# Reading a nanobody interface with a DUF2007 protein

The target was a DUF2007 domain-containing protein from Bacteroidota.

Target sequence: MHHKLLYIAATPIEADLIASFLESQSIRTTLEHYQMASVLPVGGDLSIKILVHEAQWERAFELLKTYVQQEKEDN

Starting nanobody sequence: QLQLVESGGGLVQAGGSMRLSCAASGFSDIIFIGWHRQAPGKQRELVAKIGLGISLYDDSVKGRFTISRDNTKNTVYLQMNSLKVEDTAVYYCAAGVLTDDGGEEYWGQGTQVTVSS

Predicted starting complex, target first:
């Protein structure tokens, strides 16, 4: 399986929301927990890698970008 | 250049209110923007974030804190009401941003919030 990193979320909740959005658009996501061996200032943050199969990666990226651009225009 | 600039921190009495601001400059594609905090000797924790049409809050601040975004100024605000001593921390603005190679988080320098009893 050839998955490519799409986004590194700072929290599991952010990762779940991005993944849910993409899956609603028929993009399969894989979430990998990443815990830094942390020093105090960044210690304990649980970063979540959102991976997408390489065949869907560009579509996934464009979906996120289009959504963000649409938010700017609606504002 | 890409910058997140926090303002509004300081000293406040318990039960009081304070408003933090974060101005984002140079960022074009923000997915999430908001606040984390870190108290001395503790791990950094999410406070509130806004993006993808929703607002997220840590359970410890729900009902007391409100995040909002000024659509005309690329600025996010955190209104903090009914402040408690345990809200004392450095508050960091953080933004999840899409770049050509994917998405990542950017962090501000932090602003101190101190709640005295």
């Amino acid at each position: 399986m050839h998955h490519k990193l799409l986004y590194i979320a700072a929290t599991p909740i952010e990762a779940d929301l991005i993944a849910s959005f993409l899956e609603s658009q028929s993009i399969r996501t894989t979430l990998e927990h990443y815990q830094m061996a942390s020093v105090l200032p960044v210690g304990g943050d649980l970063s979540i890698k959102i991976l997408v199969h390489e065949a869907q990666w560009e579509r996934a990226f464009e979906l996120l970008k289009t959504y963000v651009q649409q938010e700017k225009e609606d504002n | 250049q890409l910058q997140l600039v926090e303002s509004g921190g300081g000293l406040v009495q318990a039960g009081g209110s304070m408003r933090l601001s974060c101005a984002a400059s140079g960022f074009s594609d923000i997915i999430f923007i908001g606040w984390h905090r870190q108290a001395p000797g503790k791990q950094r924790e999410l406070v509130a974030k806004i993006g993808l049409g929703i607002s997220l809050y840590d359970d410890s601040v729900k009902g007391r804190f409100t995040i909002s975004r000024d659509n005309t100024k690329n600025t996010v605000y955190l209104q903090m009401n009914s402040l408690k001593v345990e809200d004392t921390a450095v508050y960091y603005c953080a933004a999840g941003v899409l770049t050509d190679d994917g998405g990542e988080e950017y962090w501000g320098q932090g602003t101190q919030v101190t709640v005295s009893s």

Every structure and effect described here came from computer prediction, and none was confirmed by experiment.

## The binder's CDR2 and CDR3 loops

The first variant changed binder Gly51 to Ser, in CDR2. Think of it as a large downgrade to predicted binding. The glycine had only grazed target Glu71, yet with serine the nanobody could not be placed reliably on the target. Glycine needs little room and allows unusual backbone angles, so its value here probably lay in the shape of the loop. The starting design remained the incumbent, meaning the best design so far.

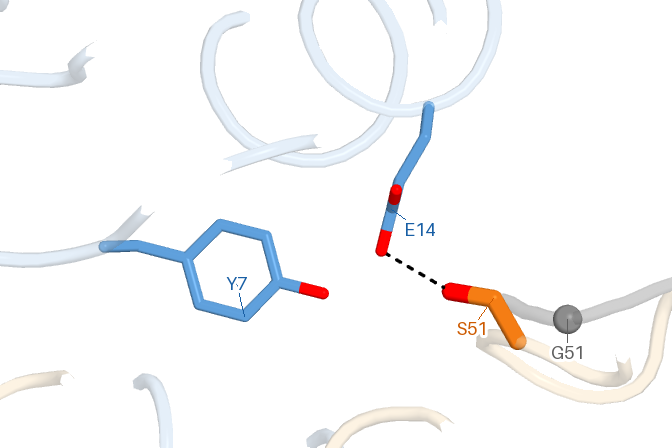
Binder Gly51 to Ser near target Tyr7 and Glu14, with the old residue in gray, the new one in orange and the target's residues in blue. These views use one predicted model apiece and draw its polar contacts as dashes; the description keeps to bonds found in a majority of the models.

Asp101 to Trp, in CDR3, left the binder's predicted binding about the same. Both side chains merely brushed target Leu5 and Trp57. Elsewhere, binder Ile31 gained contact with target Leu64, while framework residues Gln43 and Arg44 lost theirs with target Gly44 and Val42. A large aromatic ring presumably adds little unless it finds a surface to lie against. The substitution was not kept.

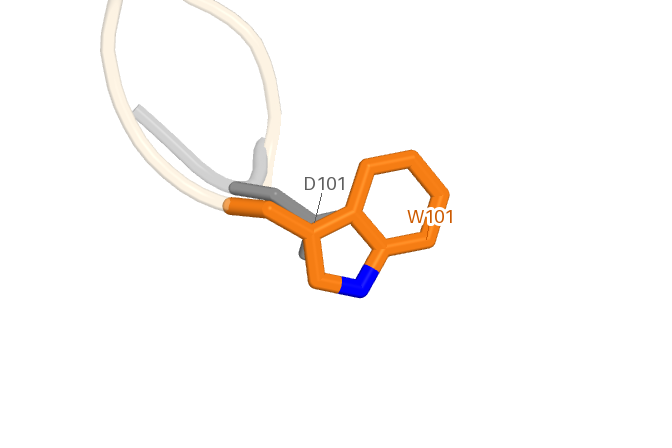
Binder Asp101 to Trp, with no target residue near enough to be drawn.

In the binder's CDR2, Ile54 to Val boosted predicted binding. Isoleucine had rested against target Leu17, which the shorter valine hardly reached, and binder Leu52 now packed there instead. Trimming position 54 may have let this neighbour settle against the target helix. The gain came despite the loss of Leu52's backbone hydrogen bond to target Tyr67, and of contacts from binder Arg44 and Leu46 to target Val42 and Thr11. This variant became the incumbent.

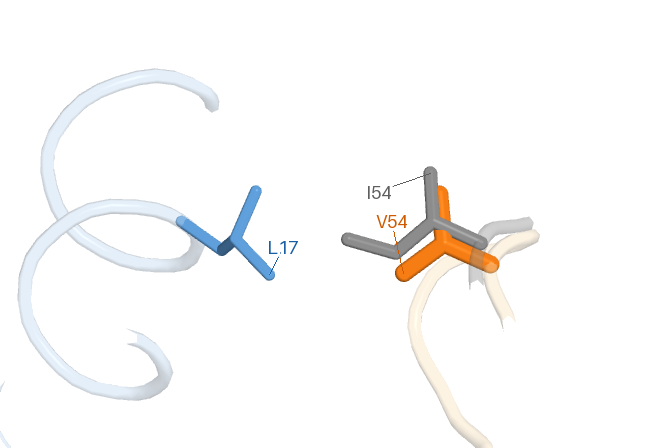
Binder Ile54 to Val beside target Leu17.

The computed outcome of Leu98 to Gln, in CDR3, was a large loss of binding. The leucine had nestled against Phe61, Leu64 and Lys65 on a target helix, whereas the glutamine variant had no dependable docked arrangement. Glutamine is similar in size, but its amide needs hydrogen-bond partners that this greasy patch probably could not supply. Leu98 stayed.

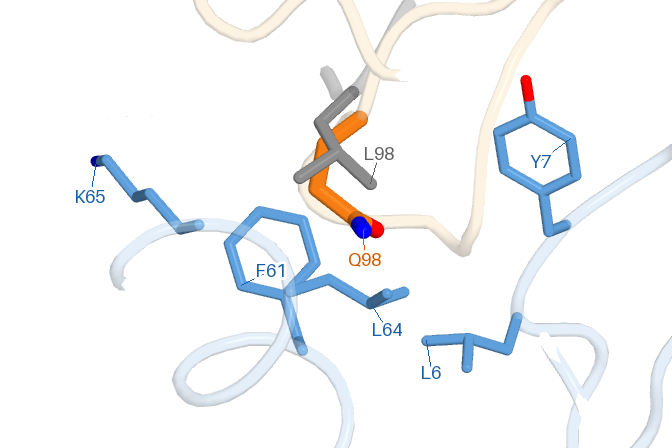
Binder Leu98 to Gln, overlaid on the incumbent's pose, among target Leu6, Tyr7, Phe61, Leu64 and Lys65.

Think of the next substitution, Gly53 to Leu in CDR2, as a severe downgrade to modelled binding. In the incumbent, the glycine lay lightly against target Tyr67 and Glu71; with leucine, the binder's position became uncertain. This backbone had hydrogen-bonded to both residues in the starting design, suggesting a close approach that a bulky side chain could disturb. The glycine was retained.

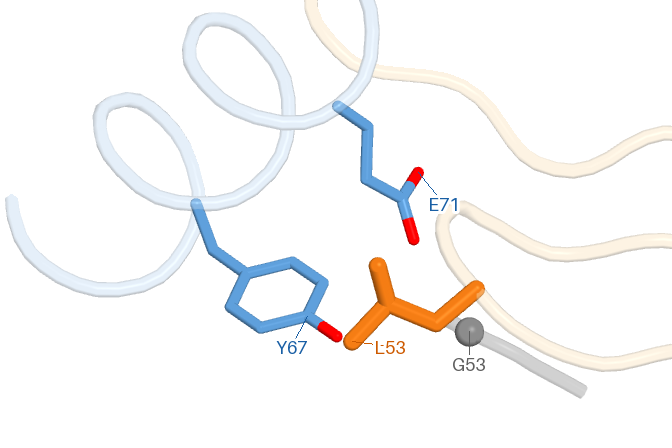
Binder Gly53 to Leu, overlaid on the incumbent's pose, beside target Tyr67 and Glu71.

## Along the target helix bearing Lys65 and Tyr67

Asp29 to Phe, in CDR1, made the nanobody bind better in the prediction. Aspartate had packed against target Lys65, and phenylalanine kept that contact while extending to target Val68 and Gln69. An acid might seem the natural partner for lysine, but much of a lysine side chain is hydrocarbon. The ring probably profited from covering that stem and the nearby valine. The new incumbent carried Phe29 together with Val54.

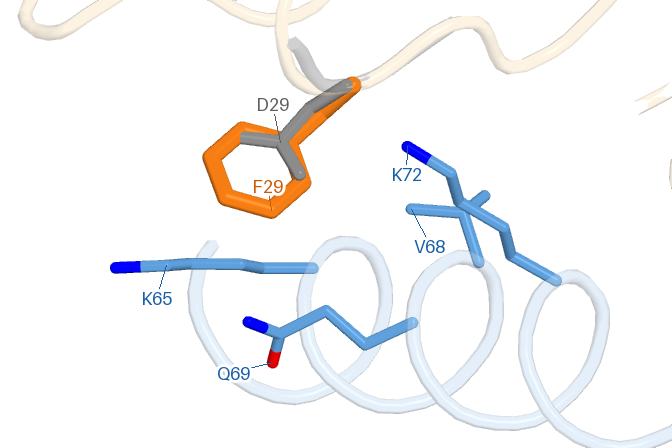
Binder Asp29 to Phe with target Lys65, Val68, Gln69 and Lys72.

In this updated binder, Gly51 to Asp sharply reduced predicted binding. Glycine's faint contact with target Glu71 gave way to a complex that could not be modelled with confidence. Repulsion from nearby target glutamates may have contributed, but uncharged serine had also fared badly. The simpler inference was that this position had trouble accepting a side chain at all. The incumbent stood.

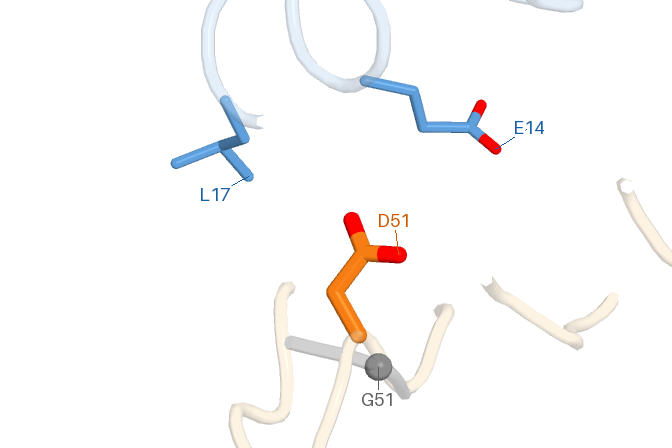
Binder Gly51 to Asp, overlaid on the incumbent's pose, near target Glu14 and Leu17.

The predicted result of Leu52 to Arg, in CDR2, was a heavy loss of binding. Leucine had bridged target Leu17, Ile18 and Tyr67, while arginine held on to Tyr67 alone. A new contact between binder Ile31 and that tyrosine did not compensate. The charged side chain seemed poorly suited to the hydrophobic seam between these helices, and the variant was set aside.

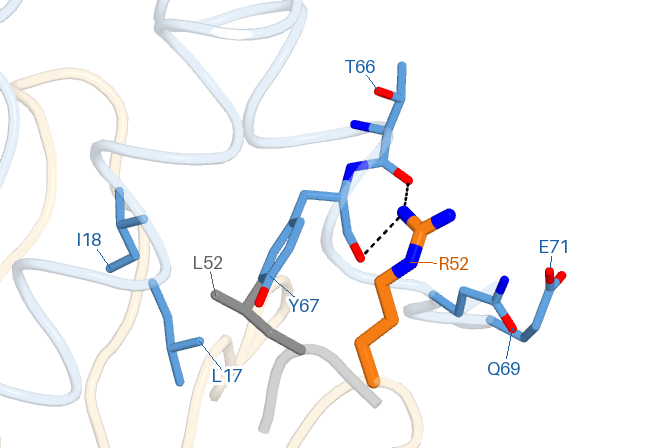
Binder Leu52 to Arg among target residues including Leu17, Ile18, Tyr67 and Glu71.

Binder Leu98 to Gln was then tried again, now alongside Phe29, and amounted to a major downgrade to expected binding. In this incumbent, the leucine touched target Tyr7 as well as Phe61, Leu64 and Lys65. Glutamine once more left the docking unresolved. The gain in CDR1 apparently could not offset a polar group in this patch, so leucine remained.

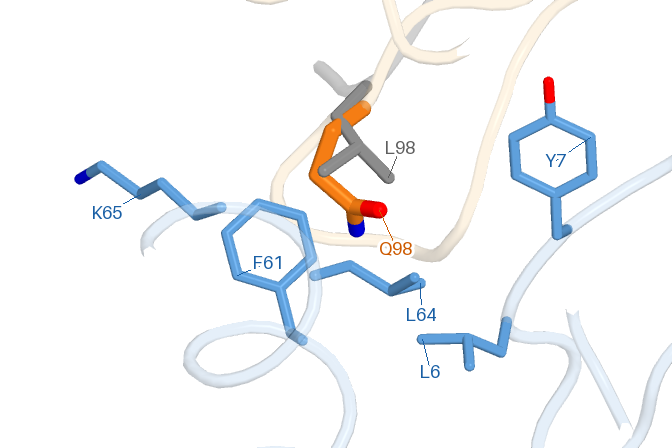
Binder Leu98 to Gln, overlaid on the Phe29 incumbent's pose, with target Leu6, Tyr7, Phe61, Leu64 and Lys65.

## Around target Tyr7 and Leu17

Gly96 to Ser, in CDR3, was predicted to make the nanobody bind worse. Either residue only skimmed target Tyr7, but the surroundings changed. Binder Gly103 lost its backbone hydrogen bond to target Leu6, while binder Gly102 formed one with target Ile8. Binder Ile31 and Leu52 lost contact with target Ile18 and Leu17, respectively, and binder Val54 and Asp100 gained packing against target Leu17 and Phe61. The serine may have nudged the loops into a poorer fit, and it was not kept.

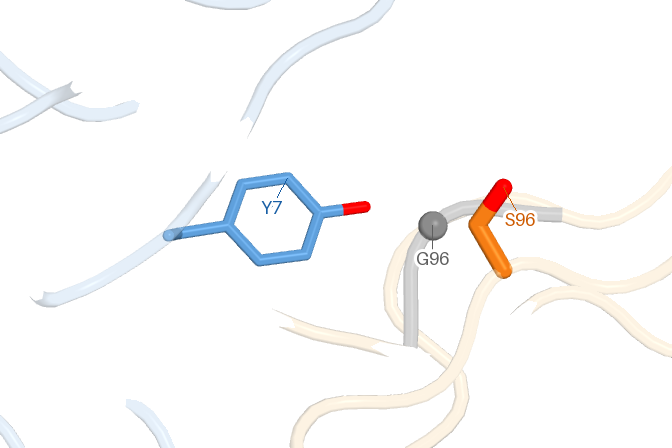
Binder Gly96 to Ser beside target Tyr7.

Back in CDR2, Val54 to Leu reduced computed binding. Leucine packed against target Leu17, which valine had scarcely touched. Isoleucine had made that contact too and had also ranked below valine, suggesting that extra bulk here cost more than the contact returned. Val54 stayed in the incumbent.

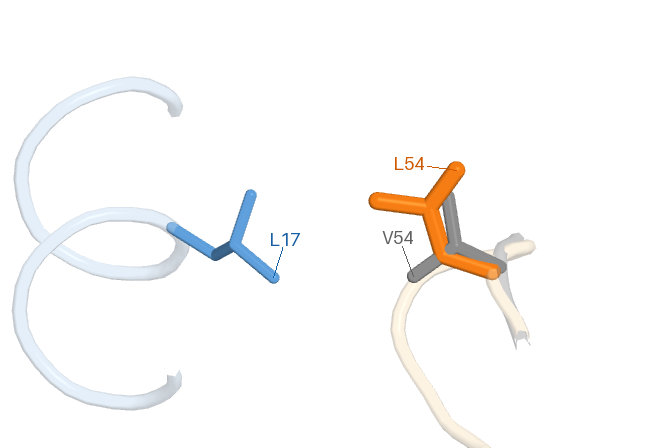
Binder Val54 to Leu beside target Leu17.

The outcome of Phe32 to Ile, in CDR1, was a large predicted loss of binding. The ring had covered Glu14, Leu17 and Ile18 on a target helix. With isoleucine the binder shifted position, the new side chain met target Ala10 and Val42, and binder Ile31 parted from target Ile18. The broad ring probably helped seat the nanobody in a way that a smaller, branched group could not. Phe32 was retained.

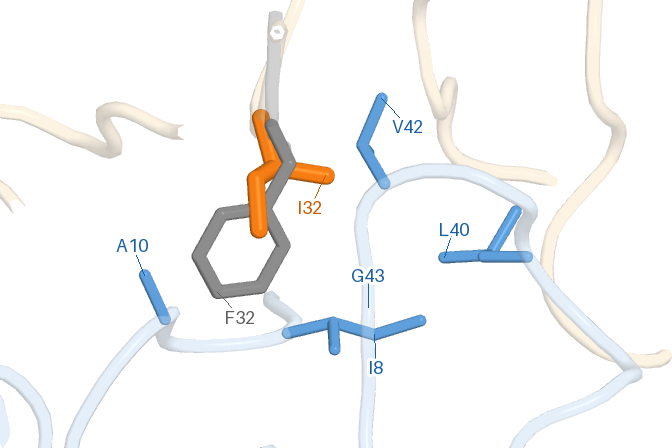
Binder Phe32 to Ile, with the incumbent overlaid on the new pose, near target Ile8, Ala10, Leu40, Val42 and Gly43.

Think of Ile31 to Val, next door in CDR1, as an upgrade to predicted binding. Both side chains packed against target Tyr7, Ile18 and Val68, so the contacts did not explain the gain. Valine, one carbon smaller, may simply have fitted the same space more comfortably. Val31 joined Phe29 and Val54 in the new incumbent.

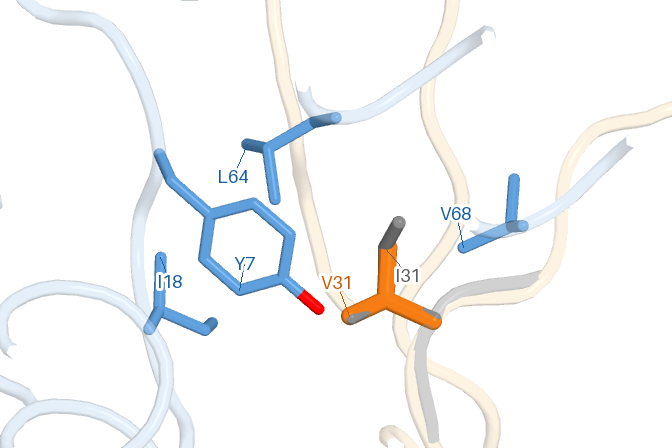
Binder Ile31 to Val among target Tyr7, Ile18, Leu64 and Val68.

Val54 to Trp made the nanobody a far worse binder in the prediction. Valine had sat just within reach of target Leu17, whereas tryptophan yielded no trustworthy placement on the target. This fitted a preference for small size: valine did best, isoleucine and leucine less well, and the largest side chain fared very poorly. The incumbent was unchanged.

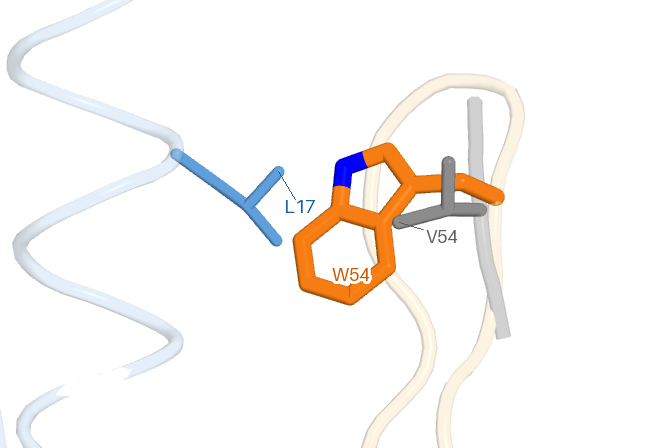
Binder Val54 to Trp, overlaid on the incumbent's pose, beside target Leu17.

## The target's strand edge and helical face

In the binder's CDR3, Gly103 to Val greatly reduced modelled binding. The glycine had formed backbone-to-backbone hydrogen bonds with Leu6 and Ile8 of a target strand, and with valine no convincing complex emerged. Although such bonds involve no side-chain atoms, they require two chains to lie close and aligned. A branched side chain probably obstructed that pairing, and Gly103 stayed.

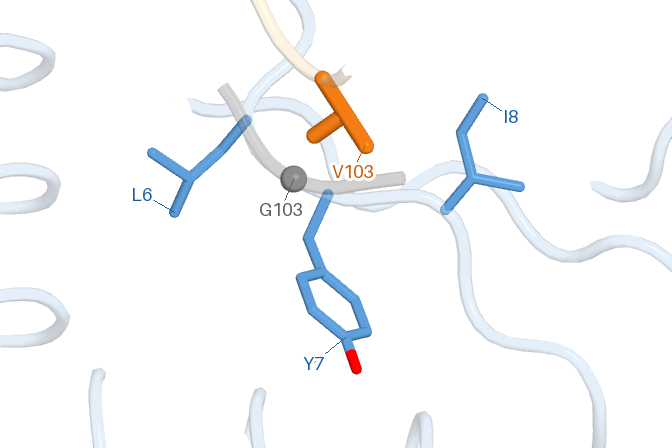
Binder Gly103 to Val alongside target Leu6, Tyr7 and Ile8.

Binder Leu52 to Arg was revisited with Val31 in place, and the outcome was a steep loss of predicted binding. Leucine had again spanned target Leu17, Ile18 and Tyr67, but this time the arginine variant could not be positioned with any assurance. Seeing the loss in both backgrounds strengthened the inference that this seam disfavored a long, charged group. The incumbent held.

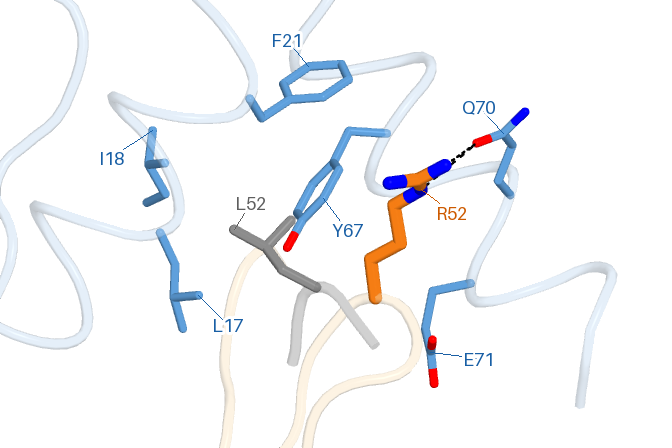
Binder Leu52 to Arg with target Leu17, Ile18, Phe21, Tyr67, Gln70 and Glu71.

Val31 to His, in CDR1, counted as a large downgrade to computed binding. Valine had been tucked among target Tyr7, Ile18 and Val68, while histidine left the binding mode uncertain. Its ring is both bulkier and more polar, probably a poor match for a hydrophobic site that had already preferred valine to isoleucine. Val31 was kept.

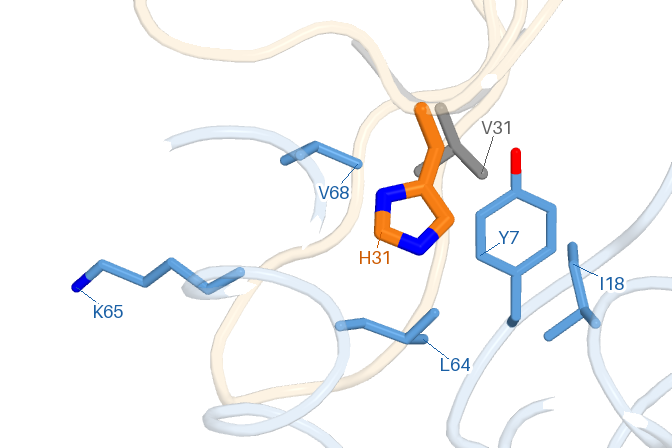
Binder Val31 to His, overlaid on the incumbent's pose, among target Tyr7, Ile18, Leu64, Lys65 and Val68.

Lys49 to Tyr, in CDR2, was predicted to make the nanobody bind much worse. Lysine had packed against target Glu14 and formed a salt bridge with it, whereas tyrosine made only glancing contact. Binder Phe29, Val31 and Leu56 also lost their respective contacts with target Val68, Ile18 and Leu17, although binder Leu52 picked up Val68. The charge pair may therefore have helped align the surrounding interface. Lys49 remained.

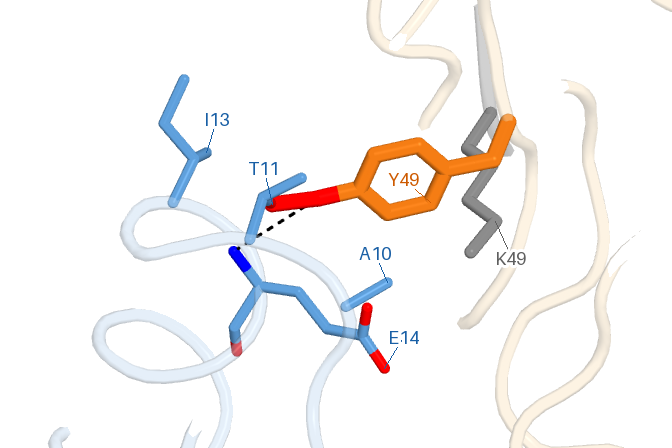
Binder Lys49 to Tyr near target Ala10, Thr11, Ile13 and Glu14.

In the same loop, Leu52 to Tyr strongly reduced expected binding. Tyrosine kept the contacts with target Leu17 and Tyr67, reached target Phe21 and made backbone hydrogen bonds to target Tyr67 and Glu71, but it lost target Ile18. Arginine had also lost Ile18 when its contacts could be read, so reaching that residue may have mattered more than adding contacts around it. The variant was not adopted.

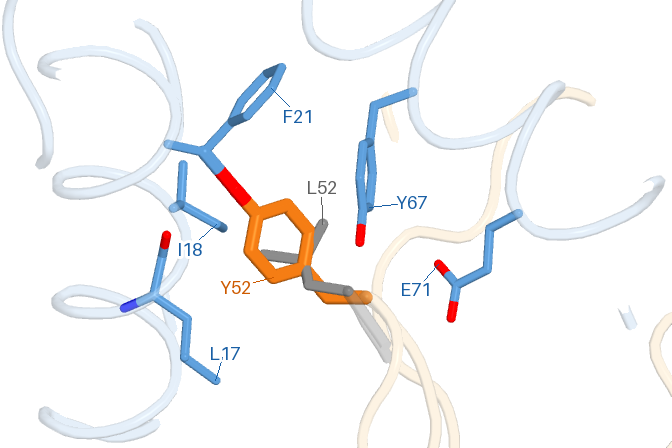
Binder Leu52 to Tyr among target Leu17, Ile18, Phe21, Tyr67 and Glu71.

## The interface as a whole

The best design overall combined Asp29 to Phe, Ile31 to Val and Ile54 to Val. It was predicted to bind far better than the starting nanobody, and its interface was modelled with confidence.

Final nanobody sequence: QLQLVESGGGLVQAGGSMRLSCAASGFSFIVFIGWHRQAPGKQRELVAKIGLGVSLYDDSVKGRFTISRDNTKNTVYLQMNSLKVEDTAVYYCAAGVLTDDGGEEYWGQGTQVTVSS

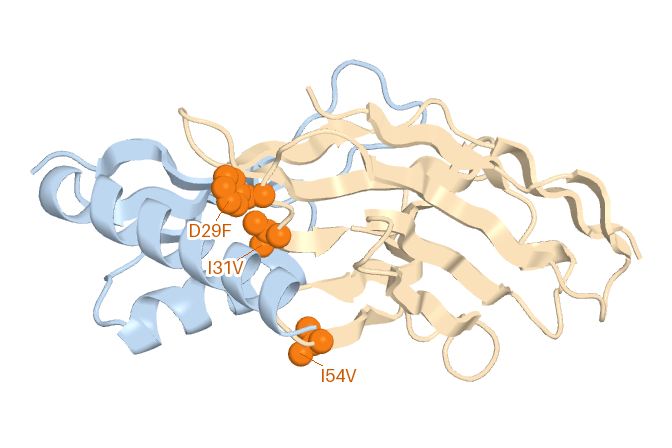
The final complex, with the target in pale blue, the binder in pale orange and the substituted side chains Phe29, Val31 and Val54 as orange spheres.

The predictions favored a binder that covered the target's hydrophobic surfaces with closely fitting side chains. Binder Phe32 supplied a broad ring against target Glu14, Leu17 and Ile18. Binder Leu52 linked target Leu17 and Ile18 to Tyr67, and binder Leu98 filled the patch formed by target Tyr7, Phe61, Leu64 and Lys65. An aromatic ring was preferred to an acid at binder position 29, while compact valine was the best residue tried at positions 31 and 54.

Around this core, the predictions favored a positive charge at binder position 49, opposite target Glu14, and glycine at binder positions 51, 53, 96 and 103. In the final complex, Gly53 made a backbone hydrogen bond to target Glu71, and Gly103 paired with the target strand. Binder Leu56 packed against target Ile13 and Leu17, and binder Glu105 sat near the like charge of target Glu14, but neither was varied, so their preferences remained untested.

The changes to avoid, as far as the predictions went, were polar or charged groups at binder positions 31, 52 and 98, extra bulk at 54, removal of the ring at 32 or the charge at 49, and side chains on those glycines. Additional contacts alone were an unreliable guide, and predicted binding seemed to depend more on whether each residue suited the size and chemistry of its site.